# Minibinder substitutions against a DNA-binding protein from Gammaproteobacteria

Target sequence: MSVSESISGKYGPLLSLQELAEILHRSPDGLRIALRGEQAYAKKLNSTKVKIGRRIYFSTPAIARLISDEFLGGVVNEAS

Starting binder: SNMSKMILSLIAELMTSSPKEIAAKLKALSLNELAYFYIEVVKQLKEARAAGDKGRAKALKKIRKVAAKILVKRLKAAGVPAEEDDEEDD

All structures and binding effects here were computed rather than measured, and could be wrong.

## Step 1: L71->F, L75->I, A82->Q, E84->D

The L71->F, L75->I, A82->Q and E84->D substitutions severely compromised predicted affinity. In the starting binder, the initial baseline, helix 4 rested L71 against target I52 and L75 against target L14, while A82 and E84 in the tail loop only grazed the target. The variant could not be placed reliably, so its contacts offered no explanation, and it was dropped.

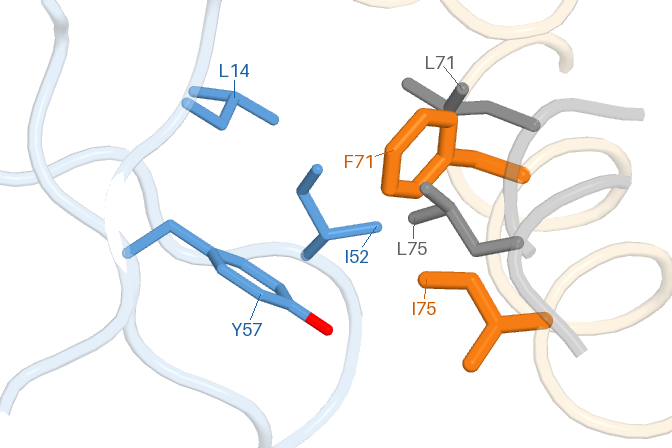
L71->F and L75->I near target L14, I52 and Y57, with old side chains gray, new ones orange and target residues blue. Dashes in these pictures mark polar contacts in a single prediction; only those that persist from model to model count as bonds in the text.

## Step 2: Y36->L, Y38->F, L71->I, E83->D

Taken together, Y36->L, Y38->F, L71->I and E83->D appeared to disfavor binding in the prediction. On helix 3, Y36 had covered target P13 and P61, but leucine made no lasting contact. F38 still lay against target V50 and I52 but lacked the hydroxyl that had hydrogen-bonded to the target K51 backbone. I71 stayed on target I52.

The pose shifted, and D83 traded target R54 and R55 for contact with L17, a salt bridge with R32 and a backbone bond with I56. Binder P81 lost its hydrogen bond to target Y57, and binder K76 approached the like-charged target R55. These costs may have outweighed the new contacts. The baseline stood.

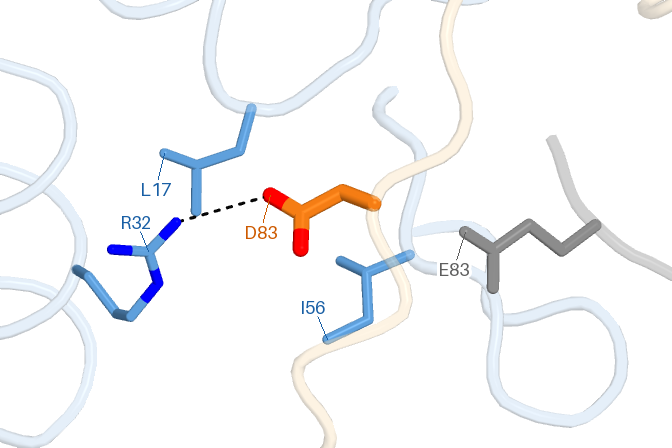
E83->D with target L17, R32 and I56, the old binder laid onto the new pose.

## Step 3: N32->V, V72->F, D85->Q, E88->W

Introduced into this binder, N32->V, V72->F, D85->Q and E88->W were a major setback for predicted binding. N32 on helix 3 had touched target P13, V72 on helix 4 had met target I52, and tail residue D85 had lain against target G53 and R54. E88 had no regular partner. No dependable pose emerged to show whether the added bulk was responsible, and the set was discarded.

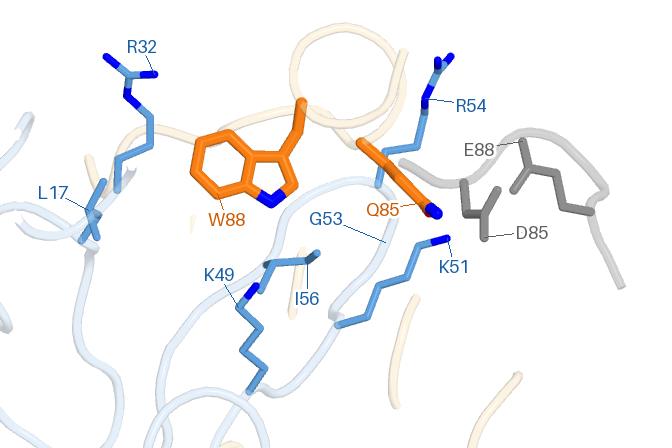
E88->W and D85->Q on the earlier pose, near target residues including K51, R54 and I56.

## Step 4: A82->V, E84->R

For the A82->V, E84->R variant, the computed verdict was a greatly impaired binder. In the tail, A82 had brushed target R55 and Y57, and E84 had brushed target G53 and R54. An arginine near these target arginines could be repelled, but the pose was too uncertain to confirm that. The baseline was unchanged.

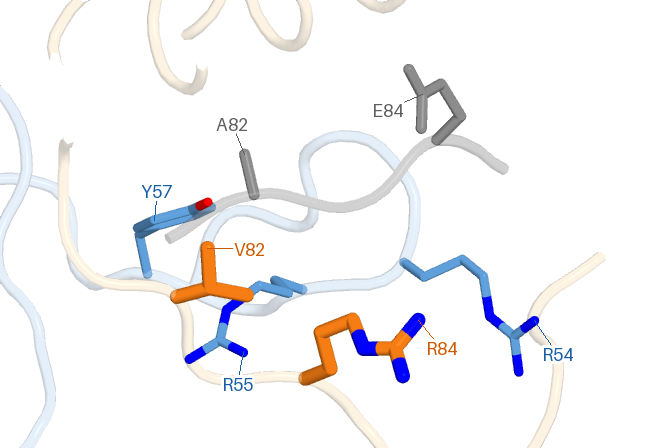
E84->R and A82->V on the earlier pose, beside target R54, R55 and Y57.

## Step 5: I39->V, A82->S, E83->D, E84->Q

I39->V, A82->S, E83->D and E84->Q seemed to diminish modelled affinity sharply. I39 on helix 3 had reached target P13, L14, S59 and P61, and valine offered that patch one carbon less. The other substitutions altered the tail where E83 paired backbones with target R54. With no credible pose, the cause remained open, and none was retained.

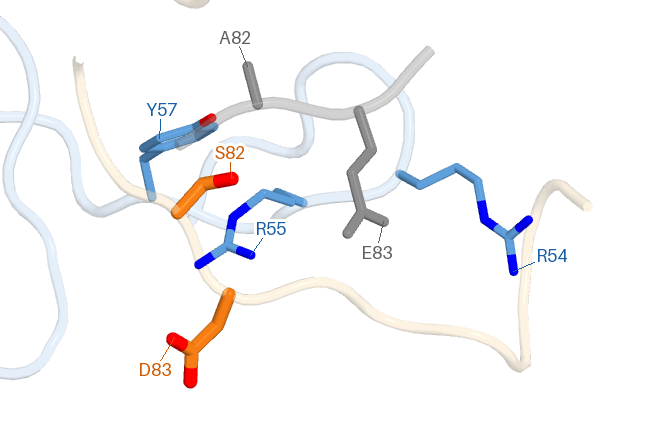
E83->D and A82->S on the earlier pose, beside target R54, R55 and Y57.

## Step 6: Y38->V, E84->K

For Y38->V with E84->K, the predicted call was strongly reduced binding. Valine had neither the ring that covered target V50 and I52 nor the hydroxyl that bonded to the target K51 backbone. Lysine added positive charge near target R54. Either might have hurt, but the complex was not modelled with confidence. Both were dropped.

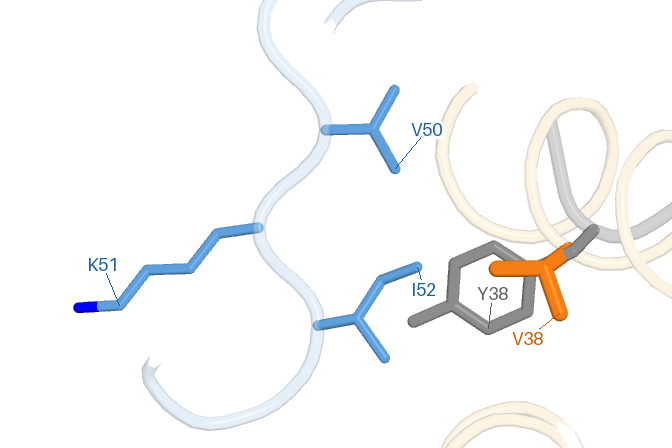
Y38->V beside target V50, K51 and I52.

## Step 7: N32->Q, I39->V

The N32->Q and I39->V substitutions badly compromised computed affinity. Glutamine lengthened a side chain resting on target P13, while valine shortened one nestled against target P13, L14, S59 and P61. No reliable pose resulted. This patch may need a close fit, though the two effects could not be separated. The baseline stayed.

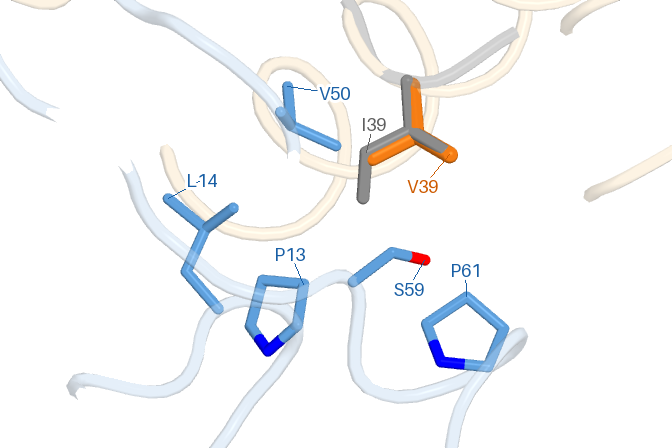
I39->V on the earlier pose, among target P13, L14, V50, S59 and P61.

## Step 8: Y36->W, I39->T

As a pair, Y36->W and I39->T appeared to disfavor predicted binding heavily. Tryptophan enlarged the ring that had lain over target P13 and P61, and threonine put a hydroxyl into a mostly nonpolar contact. The variant had no trustworthy placement and was rejected. Like valine, threonine is smaller than isoleucine, so lost packing at position 39 was a plausible contributor.

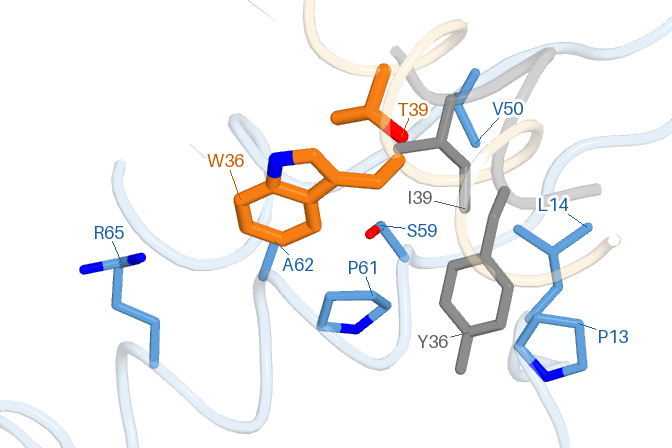
I39->T and Y36->W near target residues including P13, L14, S59 and P61.

## Step 9: L75->F, D85->T

Introduced into this binder, L75->F and D85->T were an improvement for predicted binding. On helix 4, L75 had reached only target L14, whereas the larger aromatic F75 also met target Y57. In the tail, D85 had simply lain against target G53 and R54. T85 paired its backbone with that of target R54, hydrogen-bonded through its backbone to that arginine's side chain, and packed against target R54 and I56. Threonine's branching suits an extended chain, which may have helped.

Binder V72 and A82 gained packing on target R55, and the binder V80 backbone bonded to it. Binder Y36 lost target P61, P81 lost its bond to target Y57, and E83 gave up its pairing with target R54. Both substitutions entered the baseline, with neither tested alone.

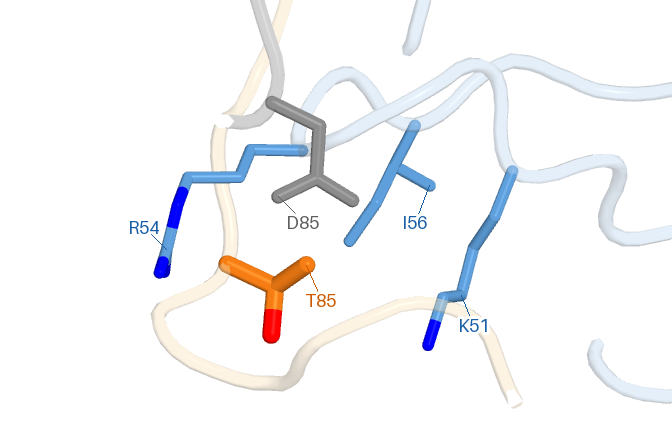
D85->T with target K51, R54 and I56, the old binder laid onto the new pose.

## Step 10: A35->Y, F75->A, E83->D, E87->A

For the variant with A35->Y, F75->A, E83->D and E87->A, the computed verdict was a much weaker binder. Tyrosine added bulk where A35 on helix 3 sat against target P13 and L14, and F75->A removed the ring spanning target L14 and Y57. In this baseline, E83 formed a salt bridge with target R32 and E87 with target K51; the first side chain was shortened and the second lost its charge. No convincing pose distinguished these possible costs, and the set was abandoned.

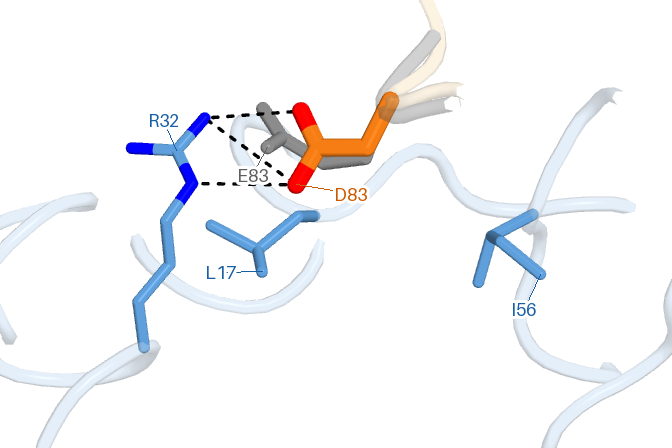
E83->D beside target L17, R32 and I56.

## Step 11: V72->T, A82->P

V72->T and A82->P seemed to diminish predicted affinity greatly. Threonine made a contact with target I52 and R55 more polar. Proline constrained the tail backbone where A82 lay against target R55 and Y57. Either could have disturbed the fit, but the pose was unresolved. The baseline held.

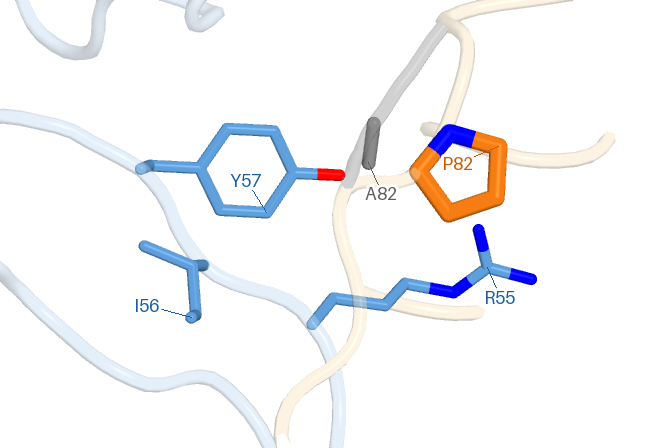
A82->P beside target R55, I56 and Y57.

## Step 12: Y38->F, A68->E, P81->E, E87->D

For Y38->F, A68->E, P81->E and E87->D, the predicted call was markedly reduced binding. F38 kept target V50 and I52 but again lost the hydrogen bond to target K51. In the tail, D87 no longer formed the salt bridge with that lysine. Two glancing contacts firmed up: E68 on helix 4 bonded to the target G53 backbone, and E81 packed against target R55.

The pose shifted, however, pulling binder V72 and A82 off target R55. Added packing by binder Y36, I39 and F75 apparently did not compensate, and the variant was dropped.

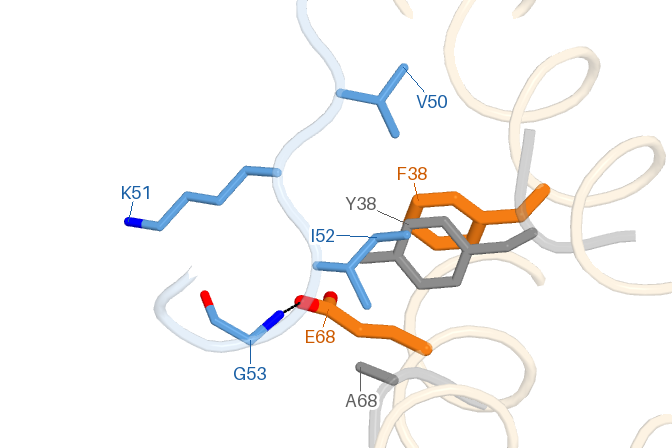
Y38->F and A68->E beside target V50, K51, I52 and G53.

## Step 13: A35->E, Y36->S

The A35->E and Y36->S substitutions boosted predicted affinity. E35 kept alanine's packing against target P13 and L14 and added a hydrogen bond to the L14 backbone. S36 only skimmed target P13, where tyrosine had packed, and binder F75 lost target L14. The new bond may have outweighed those losses, although neither substitution was isolated. The pair joined the baseline.

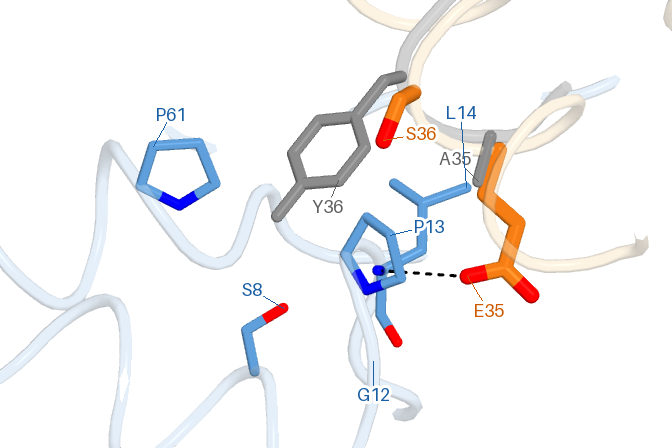
A35->E and Y36->S near target residues including P13, L14 and P61.

## Step 14: N32->S, S36->K, E87->M, D89->E

In combination, N32->S, S36->K, E87->M and D89->E appeared to disfavor modelled binding strongly. Positions 32 and 36 both lost touch with target P13. M87 packed against target L35 in place of E87's backbone bond to target K51, and E89 lost the salt bridge D89 had made with that lysine. The pose shifted, breaking the bond from binder E35 to target L14 and one from binder T85 to target R54. Weaker anchoring of both helix 3 and the tail was a likely explanation. Nothing was kept.

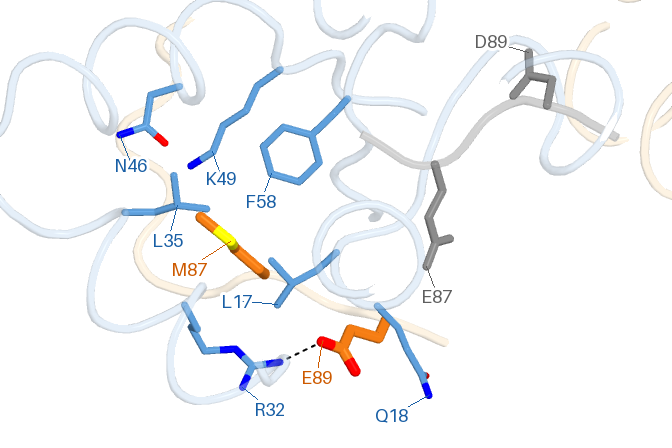
E87->M and D89->E near target residues including R32, L35 and K49, the old binder laid onto the new pose.

## Step 15: T16->S, L31->D, K58->A, A67->G

Introduced into this binder, T16->S, L31->D, K58->A and A67->G were an improvement for computed binding. None of these positions, on helix 1 (16), helix 3 (31) and helix 4 (58 and 67), consistently touched the target before or after. Elsewhere, binder I39 gained target S59, F75 regained target L14, and D89 met target G53. The effect was presumably indirect, and the contacts did not reveal how it arose. All four were carried forward.

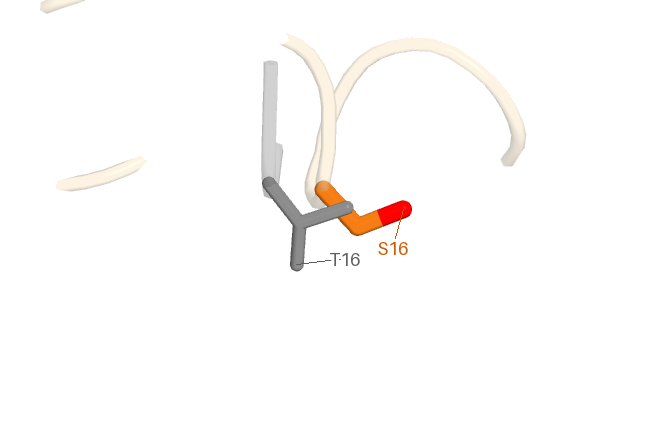
T16->S, with no target residue close enough to be drawn.

## Step 16: P81->R, A82->R, E83->K, D89->E

For the variant with P81->R, A82->R, E83->K and D89->E, the predicted verdict was a severely impaired binder. P81 had grazed target R55, A82 had packed against it, E83 had formed a salt bridge with target R32, and D89 had bonded to the target G53 backbone. Three new positive charges near target arginines made repulsion plausible, though no reliable pose was available to check. The baseline was retained.

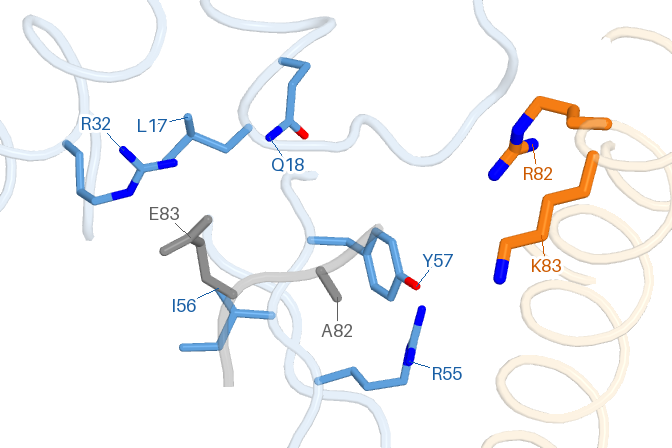
E83->K and A82->R on the earlier pose, near target residues including R32, R55 and Y57.

## Final design

The best design was the step 15 baseline, carrying T16->S, L31->D, A35->E, Y36->S, K58->A, A67->G, L75->F and D85->T. Its predicted binding was far better than the starting binder's, and its interface was modelled with confidence.

Final sequence: SNMSKMILSLIAELMSSSPKEIAAKLKALSDNELESFYIEVVKQLKEARAAGDKGRAAALKKIRKVGAKILVKRFKAAGVPAEETDEEDD

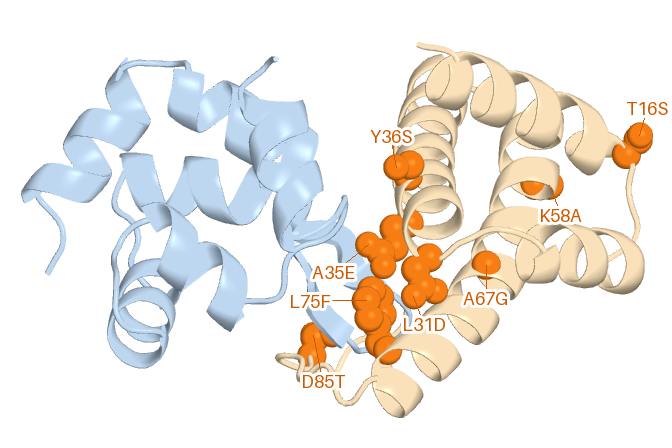
The whole final complex, with the target pale blue, the binder pale orange and side chains that differ from the start as orange spheres.

## What the predictions favored

Every step changed several residues, so these preferences are inferences. On helix 3, the predictions favored N32 and the nonpolar I39 against the target's P13 region, with glutamate at 35 reaching the target L14 backbone. Y38 supplied both a ring for target V50 and I52 and a hydroxyl for the target K51 backbone. Position 36 could be small. On helix 4, they favored aliphatic L71 and V72 on target I52, and an aromatic residue at 75 spanning target L14 and Y57.

In the tail, they favored backbone hydrogen bonds from V80, E83 and T85 to target R54 through I56, a small A82 against target R55 and Y57, and glutamates at 83 and 84 for salt bridges with target R32 and R54. D89 added a bond to the target G53 backbone.

The changes to avoid, each seen only in combinations predicted to bind worse, were removing the Y38 hydroxyl, shrinking I39, replacing A82, shortening E83 and placing positive charge at binder positions 81 to 84.